# Fitting a nanobody to the helical face of a DUF1476 protein

The nanobody covers a largely helical surface of a DUF1476 domain-containing protein from Azospirillum. A phenylalanine and several valines offer hydrophobic footholds there, among arginines and acidic side chains.

Target sequence: MTLFDEREQAFENQFSHDQDLMFRVRVRRDRLAGLWAAGLLGKRGAEAESYARDLVEADVGTAGPHDVMERLSRDLHERGVGLTERQMAKELSRISAEARRQVMAE

Starting nanobody: EVQLVESGGGLVQPGGSLRLSCVGSGRTRFIFYWGWYRQAPGQEPEFLARIGRFGSINYADSVKGRFTISRDLAKSTVYLQMDYLKPEDTAVYYCNAEDLVYGEDAWGQGTQVTVSS

All structures and binding outcomes here are computed, not measured. Numbering is sequential along each chain, with no antibody scheme applied.

At the outset, the nanobody's CDR2 gathers around target Asp20, CDR1 reaches from target Phe23 to Val60, and CDR3 lies against target Arg53, Val56 and Glu57. Each step mutates the parent sequence, meaning the best nanobody so far, and only improvements are carried forward.

## Step 1: Phe30Leu/Gly52Ser/Leu100Tyr

Binder Phe30 rests on target Glu57 and Val60, while Gly52 and Leu100 only graze target Asp20 and Val27, respectively. The triple mutant is expected to be a stronger binder and becomes the parent sequence.

Leu30 lies against target Val56 and Glu57, and Ser52 hydrogen-bonds to target Asp20. Tyr100 spans target Arg24 and Val27 and hydrogen-bonds to Arg28 and Glu106. Binder Arg27 also gains a salt bridge to target Asp54. Placing hydroxyls beside charged groups at two underused positions probably helps, though the contributions cannot be separated.

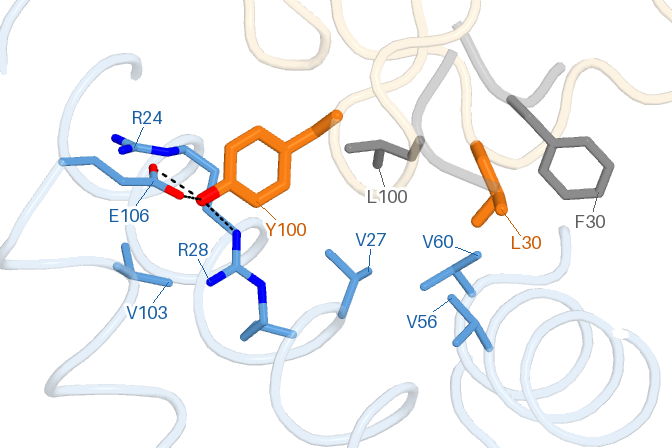
Leu100Tyr and Phe30Leu near target Arg24, Arg28, Val56 and Glu106, with old side chains gray, new ones orange and target residues blue. Dashes in these pictures mark polar contacts in a single prediction; some don't hold up in repeat predictions, and the text doesn't count them.

## Step 2: Leu30Trp/Phe54Glu/Gly55Met/Ser56Thr

Leu30 touches target Val56 and Glu57. In CDR2, Phe54 covers target Gln19, Asp20 and Phe23, Gly55 brushes target Ser16, and Ser56 hydrogen-bonds to target Asp20. A much weaker binder is expected, with no reliable placement on the target. Repulsion between Glu54 and target Asp20 is plausible, as is crowding by the larger side chains.

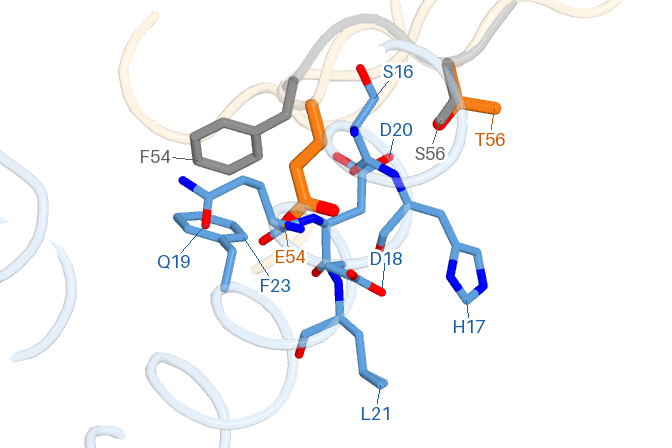
Phe54Glu and Ser56Thr, overlaid on the parent's pose, near target Ser16, Asp20 and Phe23.

## Step 3: Phe32Leu/Gly55Val/Tyr100Phe

Phe32 sits against target Asp20, Phe23 and Arg24, Gly55 borders target Ser16, and Tyr100 bonds to target Arg28 and Glu106. This variant is expected to bind far more weakly, and its pose is uncertain. Phe100 lacks the hydrogen-bonding hydroxyl, and leucine may substitute poorly for the flat ring of Phe32.

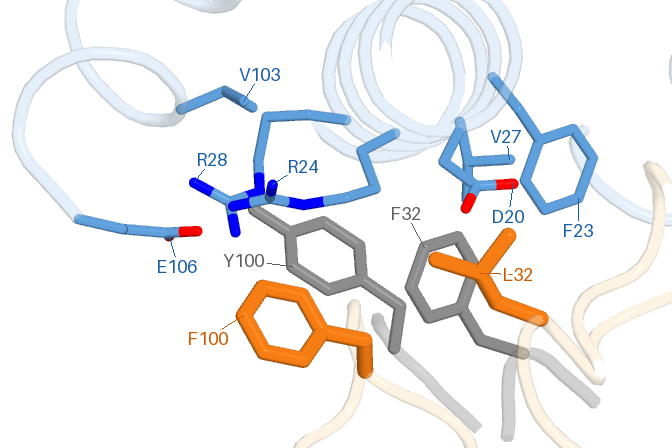
Tyr100Phe and Phe32Leu beside target Phe23, Arg24, Arg28 and Glu106.

## Step 4: Phe54Gly/Tyr100Leu/Tyr102Phe

Three aromatics change: Phe54 over target Phe23, Tyr100 across target Arg24 and Val27, and Tyr102 against target Arg31 and Arg53. Expected binding is about the same, so the parent sequence stays.

Gly54 keeps the backbone hydrogen bonds to target Ser16 and Asp20, Leu100 makes no lasting contact, and Phe102 adds target Val56. Either the lost contacts are dispensable or the new hydrophobic packing offsets them.

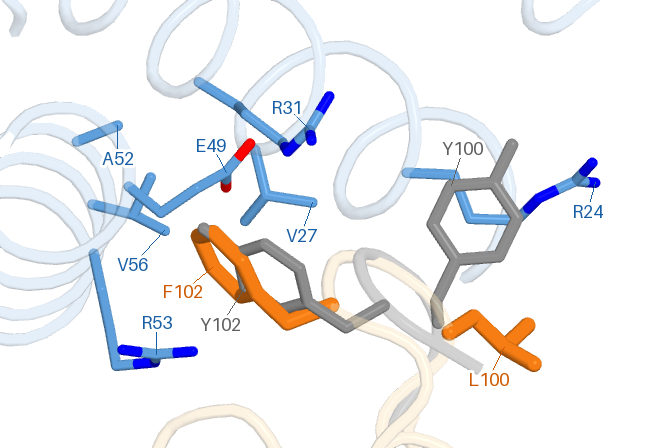
Tyr102Phe and Tyr100Leu with target Val27, Arg31, Arg53 and Val56.

## Step 5: Phe32Ser/Ser56Tyr/Tyr102Phe

Phe32 leans on target Phe23 and Arg24, Ser56 bonds to target Asp20, and Tyr102 meets target Arg31 and Arg53. The result is expected to be a much weaker binder.

Ser32 scarcely reaches target Phe23, Tyr56 trades its hydrogen bond for contact with target Asn13, Ser16 and His17, and Phe102 keeps both arginines. Binder Tyr100 also loses its hydrogen bonds, suggesting a disturbance beyond the mutated sites.

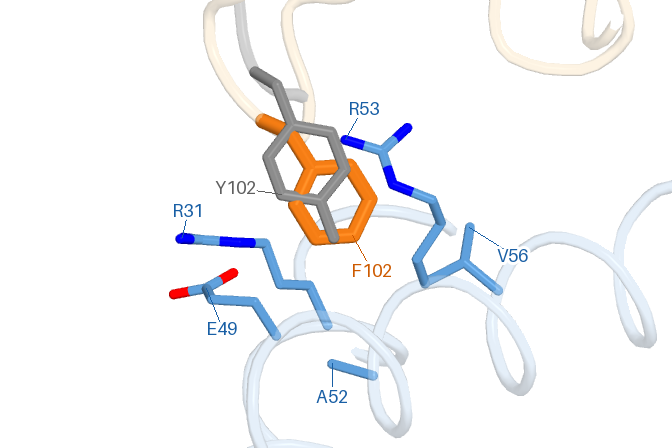
Tyr102Phe among target Arg31, Arg53 and Val56.

## Step 6: Phe54Tyr/Tyr102Phe

Phe54, on target Gln19, Asp20 and Phe23, receives a hydroxyl, while Tyr102, on target Arg31 and Arg53, sheds one. A stronger binder is expected, and both mutations enter the parent sequence.

Tyr54 retains its backbone bonds and adds packing against target Ser16, Phe102 reaches target Val56, and binder Arg29 settles against target Glu57 and Val60. Each ring may now better match the polarity of its surroundings, but neither is tested alone.

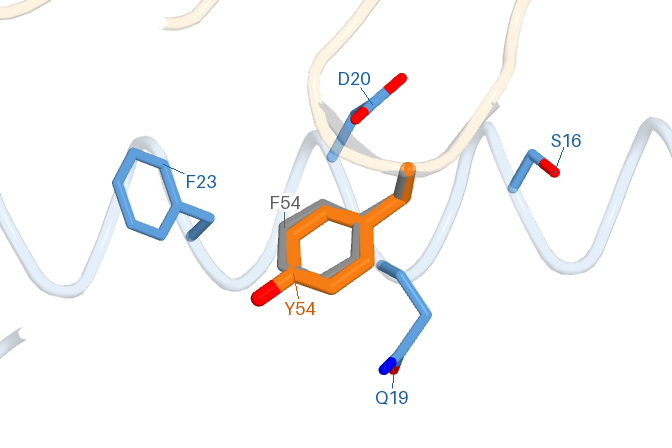
Phe54Tyr beside target Ser16, Gln19, Asp20 and Phe23.

## Step 7: Phe32Ala/Tyr100Phe

Phe32 and Tyr100 both touch target Arg24, and the tyrosine bonds to target Arg28 and Glu106. Predicted binding falls sharply, and no dependable pose emerges. Alanine probably leaves a gap beside target Phe23, perhaps compounded by the missing hydroxyl.

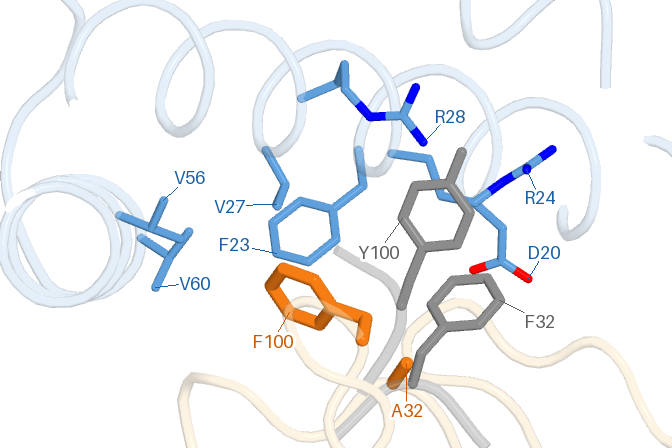
Tyr100Phe and Phe32Ala near target Phe23, Arg24 and Arg28.

## Step 8: Asn58Lys/Glu104Gln

Asn58 has no regular partner, whereas Glu104 forms a salt bridge with target Arg53. The pair is expected to leave binding essentially unchanged and is not kept. Lys58 stays off the target, Gln104 only skims target Arg53, and binder Val101 picks up target Arg28. That salt bridge seems to contribute little.

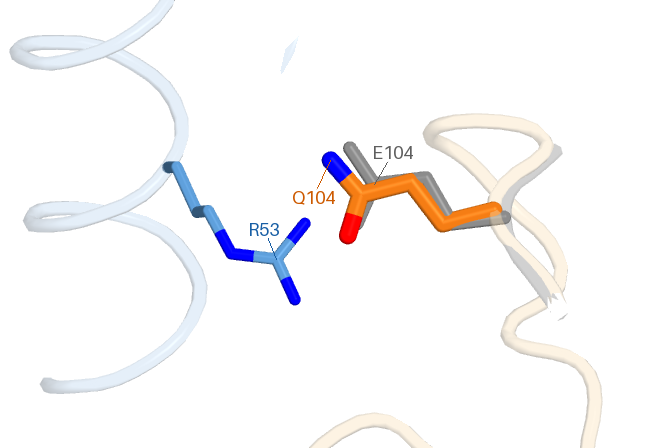
Glu104Gln next to target Arg53.

## Step 9: Phe32Gln/Ser52Arg/Tyr100Gln

The rings of Phe32 and Tyr100 cover target Phe23, Arg24 and Val27, and Ser52 bonds to target Asp20. The expectation is a far weaker binder, which cannot be placed with confidence. Glutamine offers less hydrophobic surface, and arginine may be too long for the serine's niche despite its complementary charge.

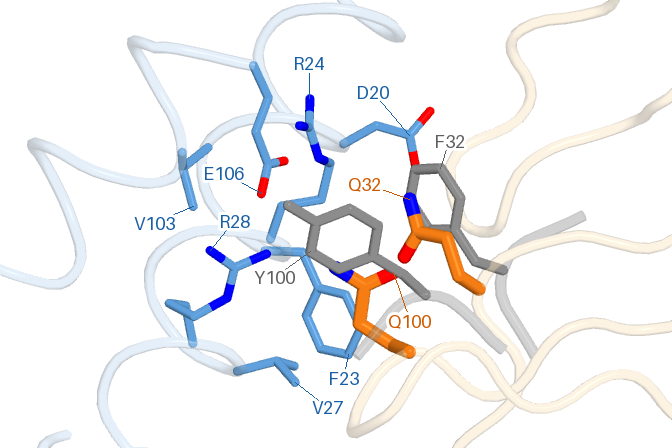
Tyr100Gln and Phe32Gln with target Phe23, Arg24, Val27 and Glu106.

## Step 10: Trp34Met/Asn58Lys/Glu104Gln/Asp105Glu

Of these four binder residues, only Glu104 has a steady partner, target Arg53. Together the mutations are expected to give a stronger binder, the new parent sequence.

Gln104 again skims target Arg53, and the other three make no lasting contact. Comparison with step 8 points to Trp34Met, Asp105Glu or both, at least in this combination, but the contacts do not explain the gain.

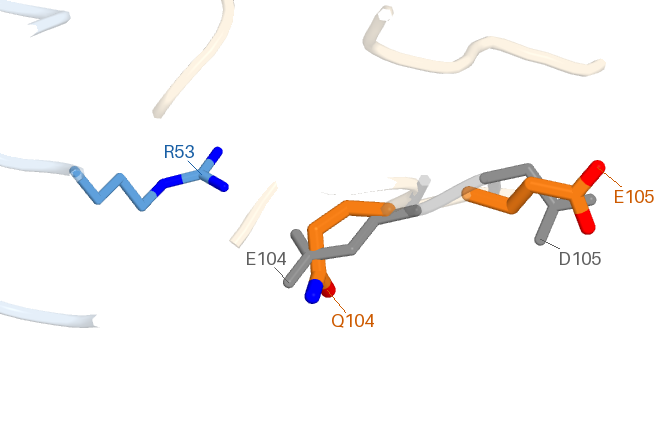
Glu104Gln and Asp105Glu shown with target Arg53.

## Step 11: Arg53His/Ser56Thr

The binder's own Arg53 lies on target Phe23, and Ser56 now only brushes target Ser16 and Asp20. This mutant is expected to be a much weaker binder.

Thr56 hydrogen-bonds to both of those residues, but His53 leaves the target and binder Tyr54 loses its backbone bond to target Asp20. The new bonds apparently cannot make up for a poorly seated CDR2.

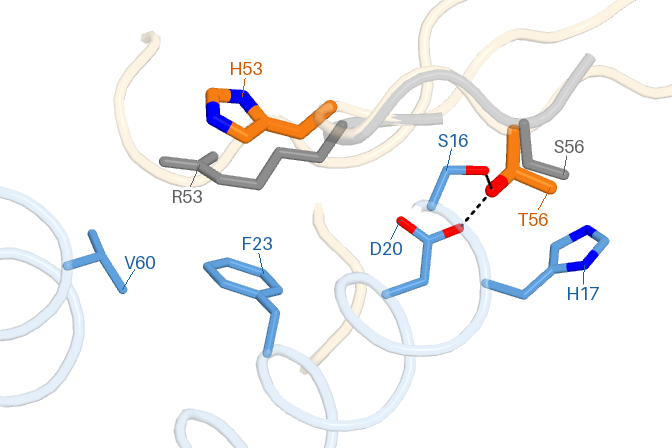
Ser56Thr and Arg53His near target Ser16, Asp20 and Phe23.

## Step 12: Arg29Phe/Tyr100Leu/Phe102Arg

Arg29 bonds to the backbone of target Glu57, Tyr100 links target Arg28 and Glu106, and Phe102 nestles among target Arg31, Ala52, Arg53 and Val56. Much weaker binding is expected.

Phe29 touches target Val60, and Leu100 retains only target Arg24. Arg102 pairs with target Glu57 but approaches the like charge of target Arg53. Since Leu100 is tolerated in step 4, suspicion falls more on the other two, particularly the charge replacing a well-packed ring.

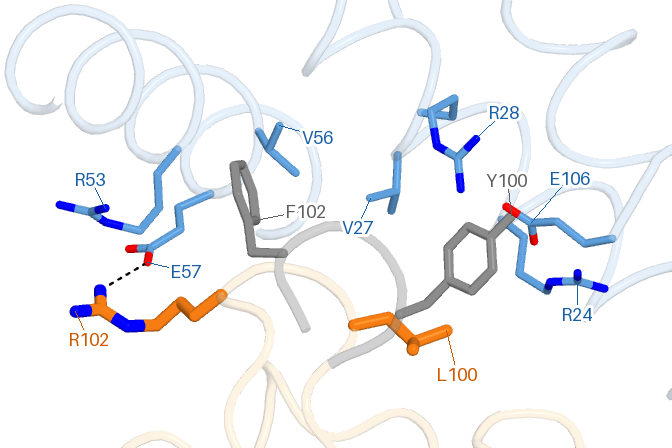
Tyr100Leu and Phe102Arg with target Arg24, Arg53 and Glu57.

## Step 13: Arg29Val/Asp99Gly/Tyr100Arg

Arg29 holds the backbone of target Glu57, Asp99 forms a salt bridge with target Arg53, and Tyr100 lies along target Arg24 and Arg28. The variant is expected to be a far weaker binder and has no convincing pose. Removing an acid and putting arginine among target arginines probably spoils the charge match.

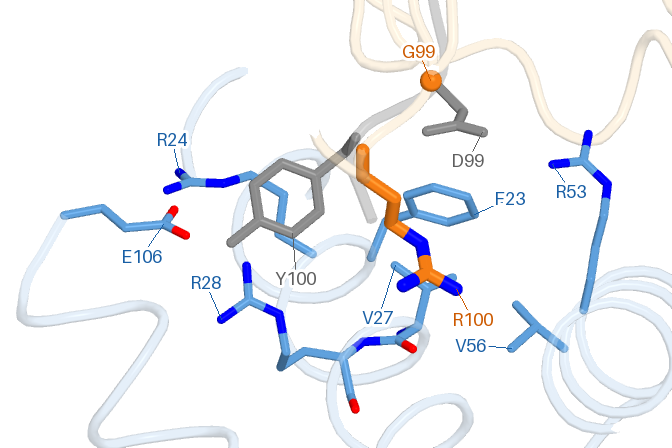
Tyr100Arg and Asp99Gly, overlaid on the parent's pose, near target Arg24, Arg28 and Arg53.

## Step 14: Leu30Gly/Arg53Tyr/Tyr100Leu/Phe102Ser

Leu30 and Phe102 share target Val56, binder Arg53 covers target Phe23, and Tyr100 covers target Val27. Expected binding drops steeply, leaving the arrangement unresolved. Glycine and serine would strip away much of the packing around target Val56, one likely cause.

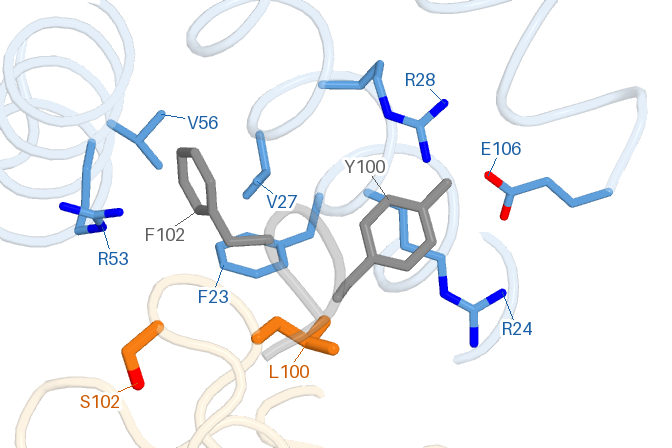
Tyr100Leu and Phe102Ser beside target Val27, Arg53 and Val56.

## Step 15: Arg53His/Gln104Arg

Binder Arg53 contacts target Phe23, while Gln104 just reaches target Arg53. These mutations are expected to make a much weaker binder.

His53 keeps target Phe23 this time, and Arg104 pairs with target Glu49 while pressing close to target Arg53. CDR1 loses a bond to target Glu57 and its contact with target Val60. Charge repulsion may contribute, although the histidine shared with step 11 is also suspect.

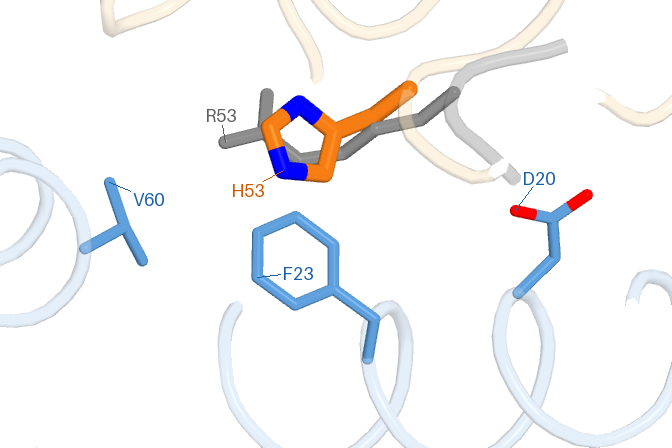
Arg53His with target Asp20, Phe23 and Val60.

## Step 16: Leu30Tyr/Phe32Leu/Ser52Ile/Tyr100Phe

Leu30 sits on target Val56, Glu57 and Val60, and Phe32 on target Phe23. Ser52 bonds to target Asp20, and Tyr100 to target Arg28 and Glu106. A far weaker binder is predicted, without a trustworthy pose. Losing two bonding hydroxyls while reshaping two packed side chains is probably too disruptive.

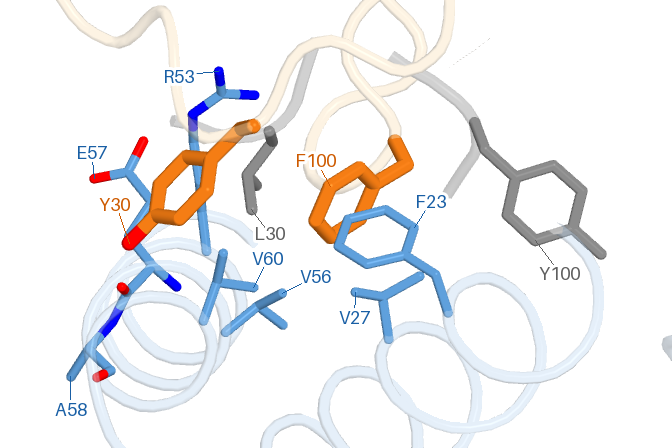
Tyr100Phe and Leu30Tyr, overlaid on the parent's pose, near target Val27, Val56 and Val60.

## Step 17: Arg27Tyr/Tyr54Trp

Arg27 makes salt bridges with target Asp54 and Glu57, and binder Tyr54 fits against target Gln19, Asp20 and Phe23. The double mutant is expected to bind much more weakly, and its position is unclear. Tyrosine cannot replace the salt bridges, and tryptophan may be too bulky for the CDR2 site.

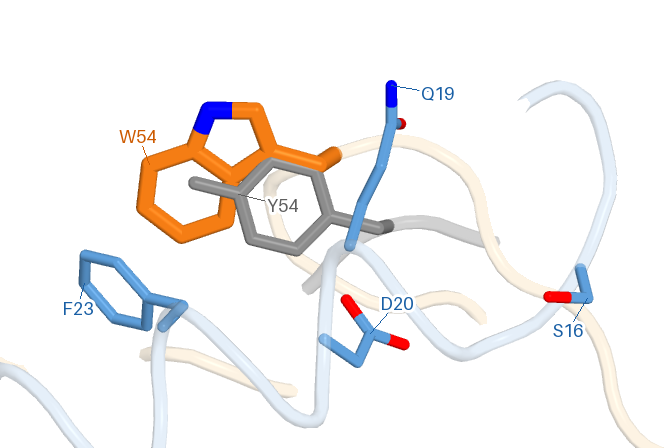
Tyr54Trp beside target Ser16, Gln19, Asp20 and Phe23.

## Step 18: Arg29Pro/Phe32Leu/Asp99Phe

Arg29 bonds to target Glu57, Phe32 rests on target Phe23 and Arg24, and Asp99 pairs with target Arg53. A much weaker binder is expected here too, with no reliable pose. Neither polar interaction can survive these substitutions, and proline may distort CDR1.

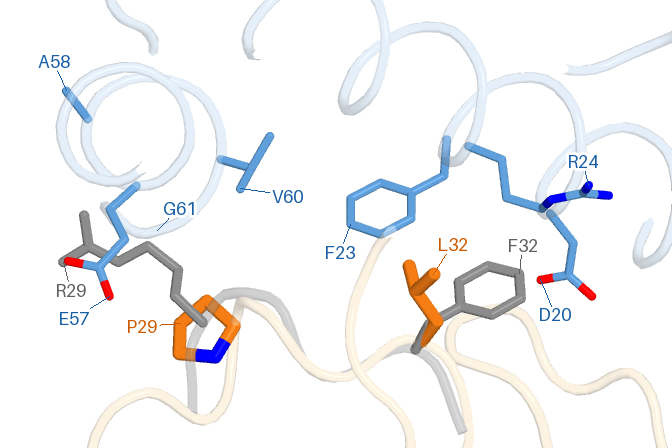
Phe32Leu and Arg29Pro near target Phe23, Arg24, Glu57 and Val60.

## The resulting design

The best design comes from step 10 and is expected to be a much stronger binder than the starting nanobody, with a confidently modelled interface. It carries Phe30Leu/Trp34Met/Gly52Ser/Phe54Tyr/Asn58Lys/Leu100Tyr/Tyr102Phe/Glu104Gln/Asp105Glu.

Final sequence: EVQLVESGGGLVQPGGSLRLSCVGSGRTRLIFYMGWYRQAPGQEPEFLARISRYGSIKYADSVKGRFTISRDLAKSTVYLQMDYLKPEDTAVYYCNAEDYVFGQEAWGQGTQVTVSS

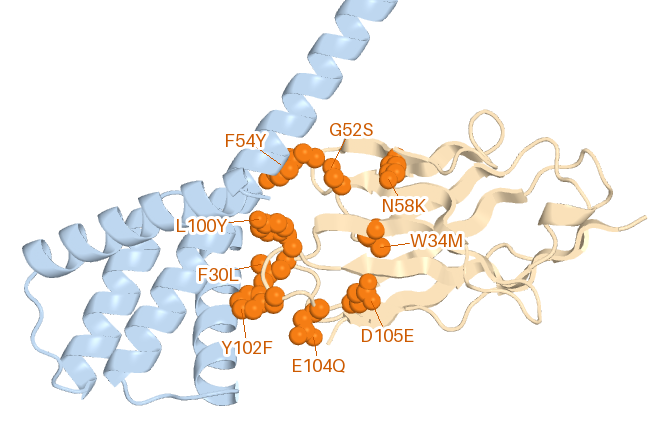
The final complex, with the target pale blue, the binder pale orange and side chains that differ from the start as orange spheres.

## What this target wants

Because mutations always come in groups, preferences at single positions are inferences. The predictions favor covering target Phe23 with binder Phe32 and Arg53, and every variant replacing either is expected to bind much more weakly. Around target Asp20, they favor a small hydrogen-bond donor, Ser52, alongside Tyr54, whose backbone bonds may matter more than its ring.

Target Val56 suits hydrophobic side chains, supplied by Leu30 and Phe102. Tyr100 offers both packing and hydrogen bonds to target Arg28 and Glu106, although leucine is tolerated in one combination. Complementary charges complete the site, with binder Arg27 facing target Asp54 and Glu57, and binder Asp99 facing target Arg53.

The predictions argue against shrinking Phe32, placing an acid beside target Asp20, crowding CDR2, or adding CDR3 arginines beside the target's own. They favor keeping the existing packing intact over gaining a hydrogen bond or salt bridge at its expense.